Binder variants against 6-carboxy-5,6,7,8-tetrahydropterin synthase

The target is bacterial 6-carboxy-5,6,7,8-tetrahydropterin synthase: MSWILKVREKFQAAHFLKEYKGKCEKIHGHTFYVEVEIEVKELDKTGIGIDFTKIKQKLSKILPDHTLLNEVYNFNPSAENLARHFFFELKKHFPVARVTVWESEDAAATYSENN

The starting minibinder is: NNYANETPDEDERRLRRRRNLRRLLRAIERRLAIPGSLSKQQIRDEIAVLEFFHADPKVDSFVKAYIRKVLRQLRIALAQ

Folding the sequences together gives this model.
């Protein structure tokens, strides 16, 4: 038995993606939404698993707000790669189950190790 | 400029946004200062990035003025 805590933040950034045979897509910007799902197996005596404020604060600090992602990271900054990157950054601090990155209102990638 | 209405997290995000944009703008200026360092396609890419950030209402007017200055330099370089 466990609970899943969900915290969401947004950031704005630009990126370009390298395509097949090294051709680059045109640079463009997005508002990205990032949702972290954290599994807790216990609550404290007040019924709280982990303080949402602490999760939101850490998530907000790792997000590369108002940057060109290709200059921040050494990987091709697709939604899939961003989700994996944020997963491992957050796993250092919380029992992360998965991370989802939305690059638009209707397109997202989720990274999870336990599927 | 109403500090009393901002949480510490909102204030921190605003300051980080300003810092990140200033860093980006300085990096573009450094590349422009080196003759031949940017191709015309790279200049067009930088223009697109800066136009995207300039459109964001959360970017303060002081940073937007700096964006416009660098955009002017990029457009001059593109025309050459």
């Amino acid at each position: 038995m466990s609970w899943i805590l969900k915290v969401r933040e947004k950031f704005q950034a630009a990126h370009f993606l390298k395509e097949y045979k090294g051709k680059c897509e045109k640079i463009h910007g997005h508002t990205f939404y990032v949702e972290v799902e954290i599994e807790v197996k216990e609550l404290d005596k007040t019924g709280i698993g982990i303080d949402f404020t602490k999760i939101k604060q850490k998530l907000s600090k790792i997000l590369p707000d108002h940057t060109l992602l290709n200059e921040v990271y050494n990987f091709n900054p697709s939604a899939e790669n961003l989700a994996r990157h944020f997963f491992f950054e957050l796993k250092k601090h919380f029992p992360v189950a998965r991370v989802t990155v939305w690059e638009s209102e209707d397109a997202a990638a989720t990274y999870s190790e336990n599927n | 400029n109403n500090y009393a209405n901002e949480t510490p997290d909102e204030d921190e995000r605003r300051l980080r946004r300003r810092r990140n944009l200033r860093r980006l703008l300085r990096a573009i200026e450094r590349r422009l200062a080196i003759p031949g360092s940017l191709s015309k396609q790279q200049i067009r890419d930088e223009i697109a990035v800066l136009e995207f950030f300039h459109a964001d209402p959360k970017v303060d007017s002081f940073v937007k003025a700096y964006i416009r200055k660098v955009l002017r330099q990029l457009r001059i370089a593109l025309a050459q």

Every structure and binding outcome here is computed rather than measured.

Q: Should we worry that the binder swaps R16E and V59N might wreck binding?

A: Yes, binding is predicted to worsen, so the start remains the parent sequence. In helix 1, R16 hydrogen-bonds to the backbone of target S60, while loop residue V59 grazes target H66. The variant cannot be placed reliably on the target. Glutamate cannot donate arginine's hydrogen bond, which may matter, but either swap could be responsible.

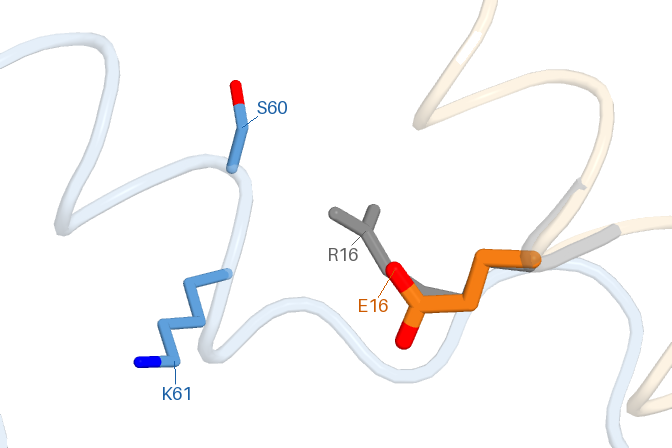
R16E near target S60 and K61, with the old side chain gray, the new one orange and target residues blue. The close-ups each come from a single predicted structure, whose polar contacts are dashed; the text counts only contacts that most of the models share.

Q: Would we regret ordering R13K with D45Y?

A: Not really; predicted binding is about the same, and the parent sequence stays. In helix 1, lysine keeps R13's salt bridge to target E9 but drops its hydrogen bond to target S60. In helix 2, D45 rests against target I27, whereas tyrosine finds no lasting partner. Neither lost contact appears essential.

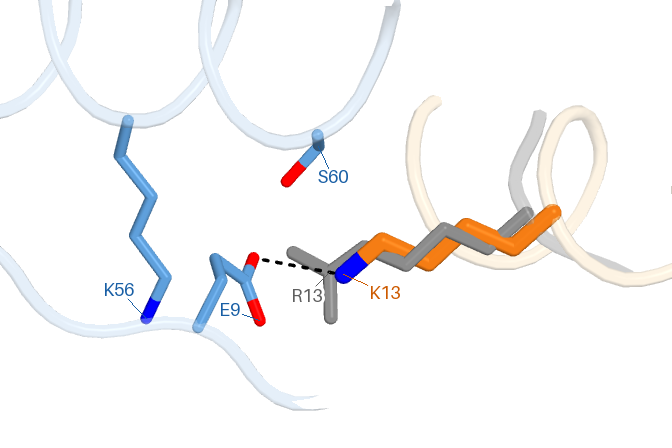
R13K beside target E9, K56 and S60.

Q: Does R13K with E46K improve binding?

A: No, the pair is predicted to be roughly neutral and is not kept. K13 again pairs with target E9. In helix 2, E46K turns a like-charge encounter with target E71 into a salt bridge. However, binder R31 loses its own bridge to E71, and binder F52 loses contact with target A13, so gains and losses may cancel.

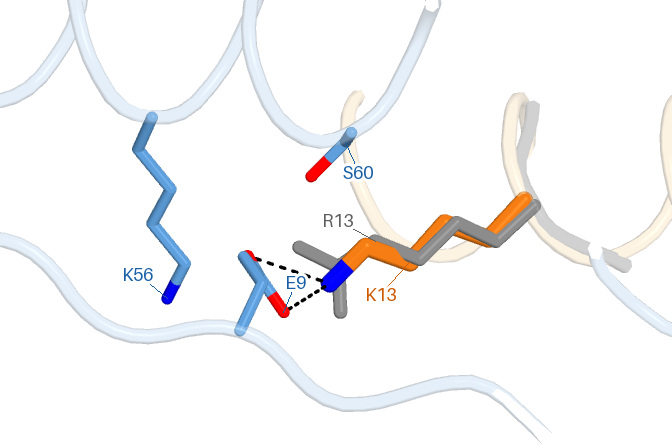
R13K in this variant, with target E9, K56 and S60.

Q: Do L21M and E46D strengthen or weaken the complex?

A: They do neither in the prediction, and the parent sequence stands. Methionine in helix 1 lies against target H66, as leucine does. The shorter D46 no longer sits close to target E71 but gains no stable contact, and binder F52 again loses target A13. Easing that repulsion brings no evident benefit in this pairing.

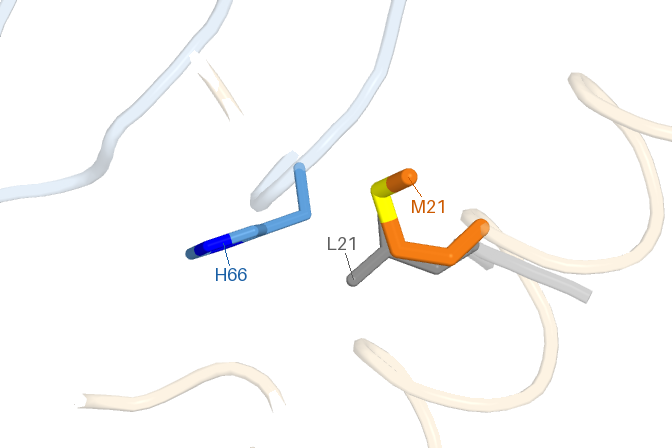
L21M beside target H66.

Q: Is there reason to fear for binding with R17H and N20I?

A: Yes, binding is expected to suffer, and both swaps are dropped. In the parent's helix 1, R17 leans on target H66, while N20 hydrogen-bonds to the backbone of target D65 and touches target T67. The variant has no dependable pose. Isoleucine's side chain cannot make that bond and histidine has less reach than arginine, so either may loosen the hold on this target loop.

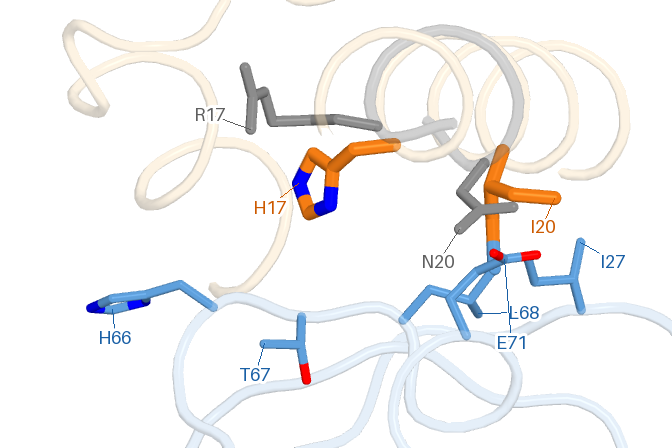
N20I and R17H, with the old binder laid onto the new pose, and target I27, H66, T67, L68 and E71.

Q: Is D9L with V49I an order we would regret?

A: No, it improves predicted binding and becomes the parent sequence. Binder D9 in helix 1 only brushes target Q57, whereas leucine settles against target K56 and Q57. In helix 2, isoleucine keeps valine's contacts with target A14 and I27 and also reaches L68. Elsewhere, binder E6 gains a salt bridge to target K56, and binder D56 and V59 meet target Q12 and H66 respectively, though binder F52 loses target A13. Added nonpolar packing plausibly helps, but neither swap can be credited alone.

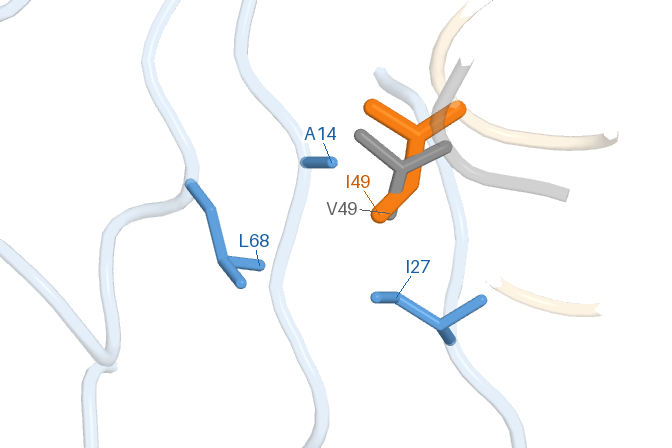
V49I among target A14, I27 and L68.

Q: Does binding improve with E6D and F53Y?

A: No, computed binding gets worse, so the parent sequence stays. Shortening binder loop residue E6 breaks its salt bridge to target K56. In helix 2, F53 sits against target A13, H66 and T67; tyrosine contacts target Q12, A13 and H66 and hydrogen-bonds to the backbone of A14 and T67. Those bonds may not repay the cost of burying a hydroxyl, or the lost bridge may dominate.

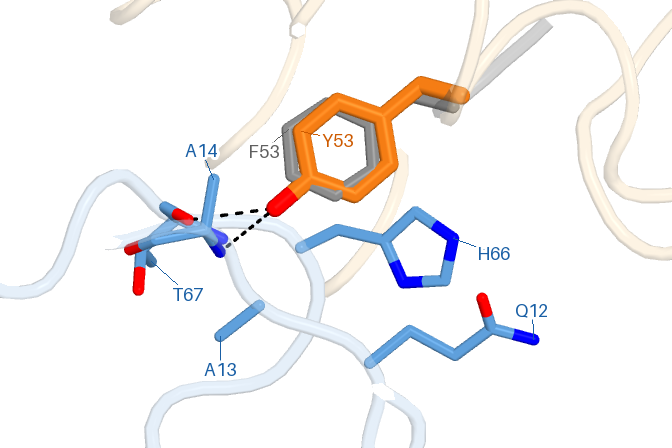
F53Y among target Q12, A13, A14, H66 and T67.

Q: Is the complex stronger or weaker with D45K and F53H?

A: Much weaker, by prediction, and the variant is set aside. D45K reverses a charge beside target I27, and F53H offers a smaller, more polar ring to target A13, H66 and T67. No trustworthy pose emerges. Since position 45 accepts tyrosine in an earlier variant, suspicion leans toward F53H, without proof.

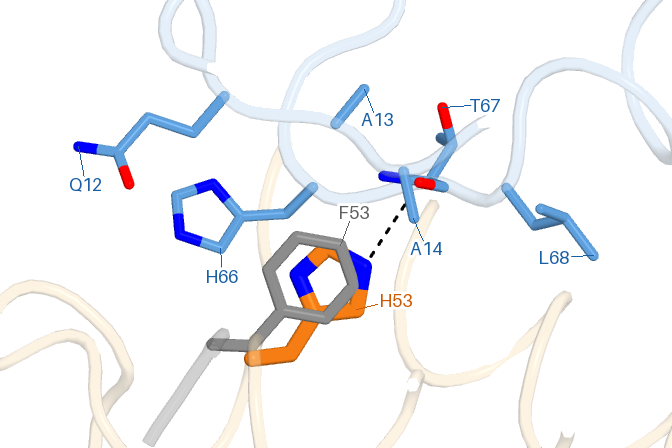
F53H with target Q12, A13, A14, H66, T67 and L68.

Q: Should I49L with F52E make us nervous about binding?

A: Yes, predicted binding falls sharply, and neither swap is kept. In the parent's helix 2, I49 fits against target A14, I27 and L68, and F52 covers target Q12, G29 and H30. The variant's placement is uncertain. Trading a broad ring for a charge that prefers water is a likely cause, though leucine's different branching may contribute.

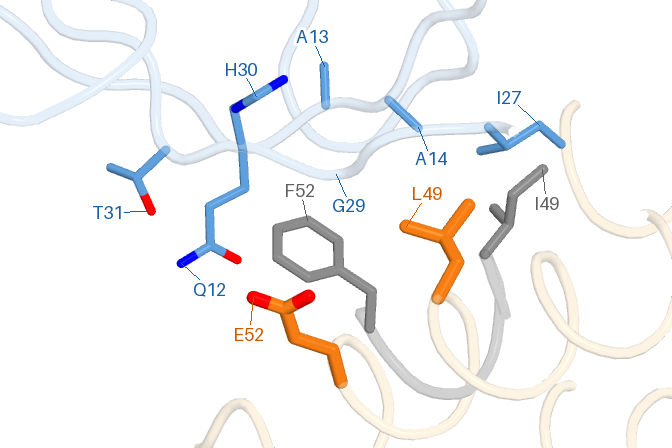
I49L and F52E with target Q12, A13, A14, I27, G29, H30 and T31.

Q: Would we be sorry to order L24R with A48V?

A: No, modelled binding improves greatly, and both swaps enter the parent sequence. L24 in helix 1 hardly reaches target E71, while arginine forms a salt bridge with it. A48 in helix 2 has no consistent partner, while valine meets target I27. Each suits its neighbor, by opposite charge or by nonpolar surface, and their shares of the gain cannot be separated.

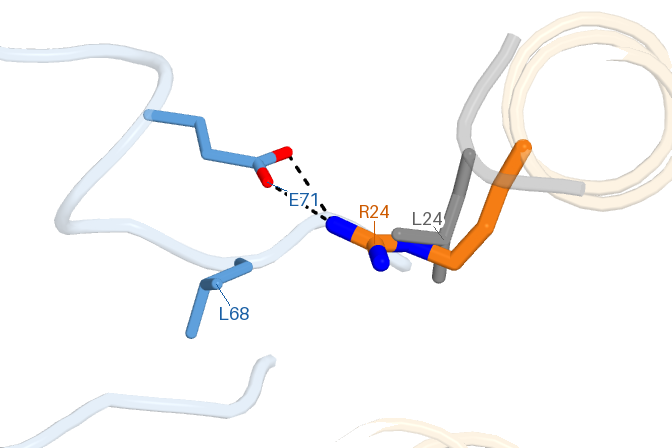
L24R near target L68 and E71.

Q: Do L21T and I49A improve binding?

A: No, they make predicted binding far worse and are discarded. Threonine is smaller and more polar than the leucine lying on target H66, and alanine lacks the bulk with which I49 spans target A14, I27 and L68. Lost packing is a reasonable inference, though there is no reliable pose to confirm it.

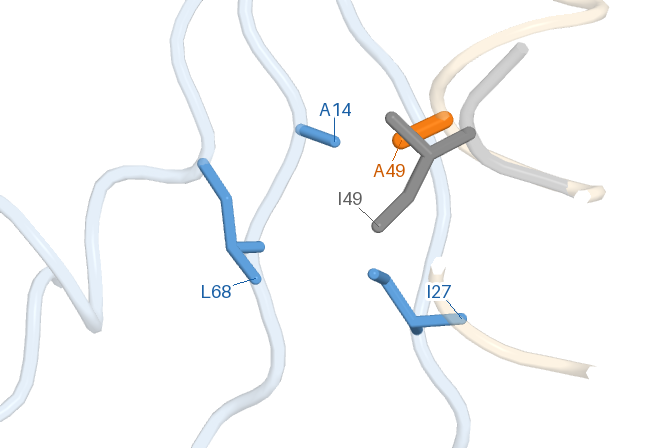
I49A with target A14, I27 and L68.

Q: Do R16G and F52Y tighten or loosen the complex?

A: They are predicted to loosen it greatly, so the parent sequence holds. Glycine removes R16's hydrogen bond to the backbone of target S60 and may destabilize helix 1. Tyrosine keeps the ring's contacts with target Q12, G29 and H30, adding hydrogen bonds to Q12 and the H30 backbone. Binder R17 gains contact with target D65, but binder V48 leaves target I27. The hydroxyl may shift helix 2, or glycine may do the damage.

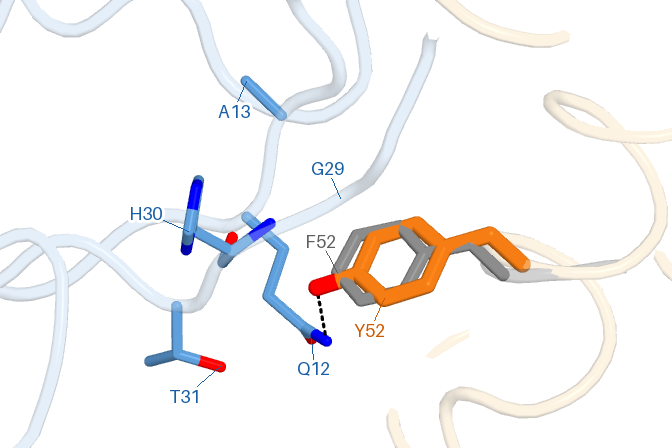
F52Y among target Q12, A13, G29, H30 and T31.

Q: Need we worry about E6D with F53L?

A: Yes, binding is expected to be far worse, and the pair is left behind. This time binder D6 preserves the salt bridge to target K56. Leucine keeps target H66 but loses A13 and T67, while binder D56 gains packing against H66. With the bridge intact, losing the aromatic ring is the likelier explanation.

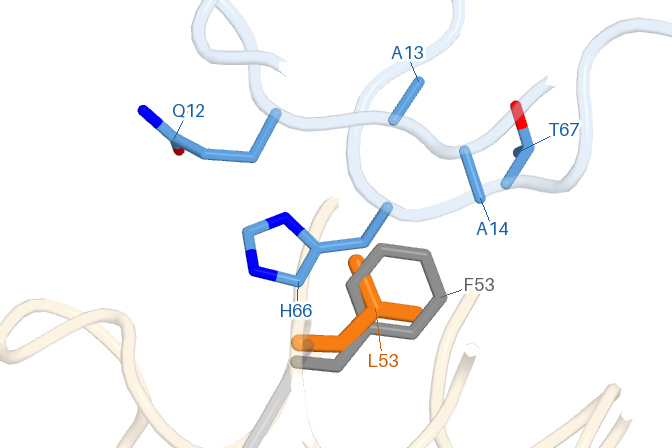
F53L with target Q12, A13, A14, H66 and T67.

Q: Would ordering R13M with R24E be a cause for regret?

A: Probably; computed binding gets much worse, and the parent sequence is unchanged. Methionine cannot reproduce R13's salt bridge to target E9 or donate a hydrogen bond to target S60. R24E replaces the partner of target E71 with a like charge. The variant has no convincing pose, and both losses may contribute.

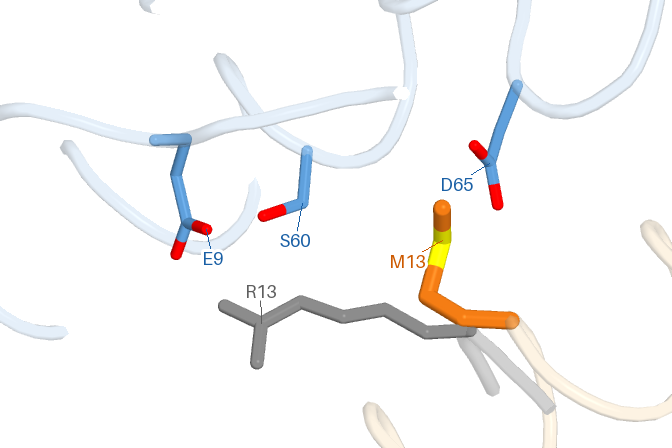
R13M near target E9, S60 and D65.

Q: Does E6D with R17P make for better binding?

A: No, predicted binding worsens, and neither swap carries forward. Binder D6 loses the bridge to target K56 and merely skims target T53. Proline still touches target H66 but gives up the salt bridge that R17 makes to target D65 in this parent. Binder R16 picks up that bridge, and binder N20 meets target H66. These may not offset proline's tendency to disrupt a helix, though E6D could share the blame.

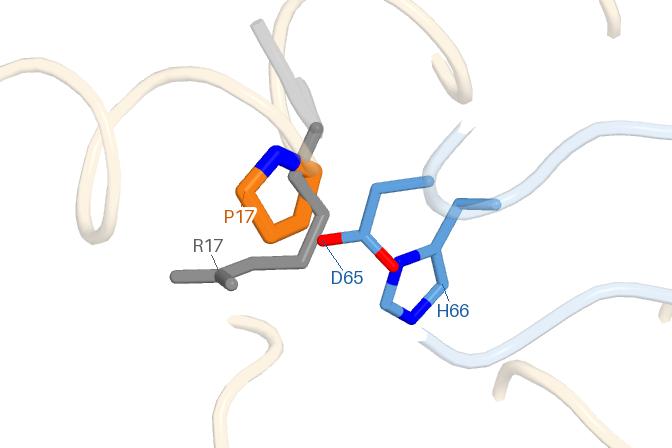
R17P beside target D65 and H66.

Q: Do R13Q and L21I strengthen or weaken the complex?

A: They strengthen it in the prediction, and both are kept. Glutamine hydrogen-bonds to target E9 and S60, giving up arginine's salt bridge, and isoleucine takes leucine's place against target H66. Binder E6 loses its bridge to target K56, and binder F53 loses target A13. These contacts do not explain the gain.

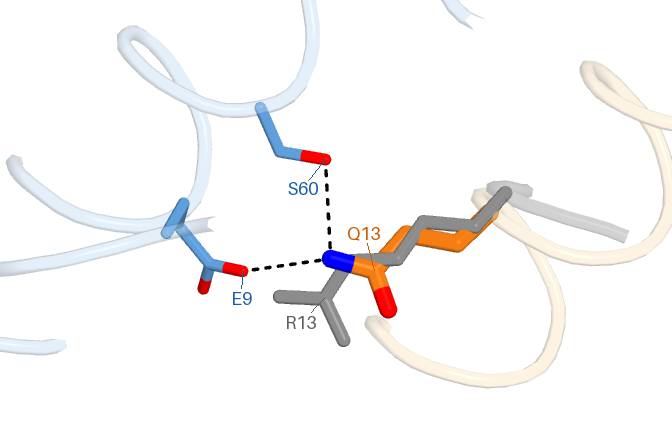
R13Q beside target E9 and S60.

The best design overall carries D9L, R13Q, L21I, L24R, A48V and V49I. Its interface is modelled with confidence, and it is predicted to bind far better than the start: NNYANETPLEDEQRLRRRRNIRRRLRAIERRLAIPGSLSKQQIRDEIVILEFFHADPKVDSFVKAYIRKVLRQLRIALAQ

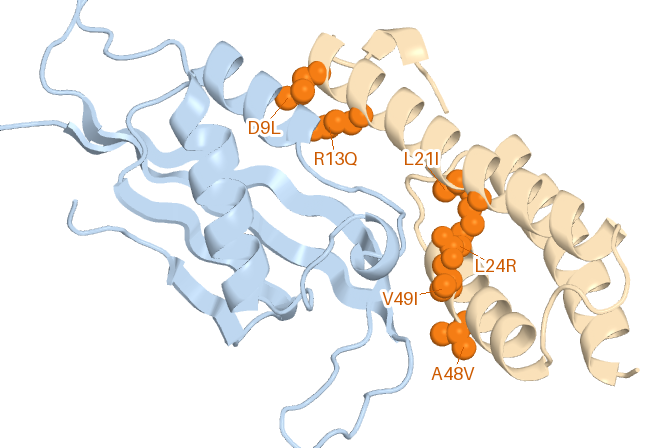
The final complex, with the target pale blue, the binder pale orange and side chains that differ from the start as orange spheres.

On binder helix 2, the predictions favor a well-filled nonpolar face: phenylalanine at 52 against target Q12, A13, G29 and H30, phenylalanine at 53 against target H66 and T67, valine at 48 on target I27, and isoleucine at 49 on target I27 and L68. Binder positions 45 and 46 appear more forgiving.

On helix 1, they favor leucine at 9 against target K56 and Q57, glutamine at 13 bonding to target E9 and S60, isoleucine at 21 on target H66, and arginine at 24 opposite target E71. They also favor keeping binder R16 for the backbone of target S60, and binder R17 and N20 for the target loop from D65 to T67.

Because the swaps come in pairs, each single preference is an inference. With that caution, the predictions argue against shrinking binder residue 49, making 52 or 53 smaller or more polar, placing acids at 16 or 24, and putting glycine or proline in helix 1.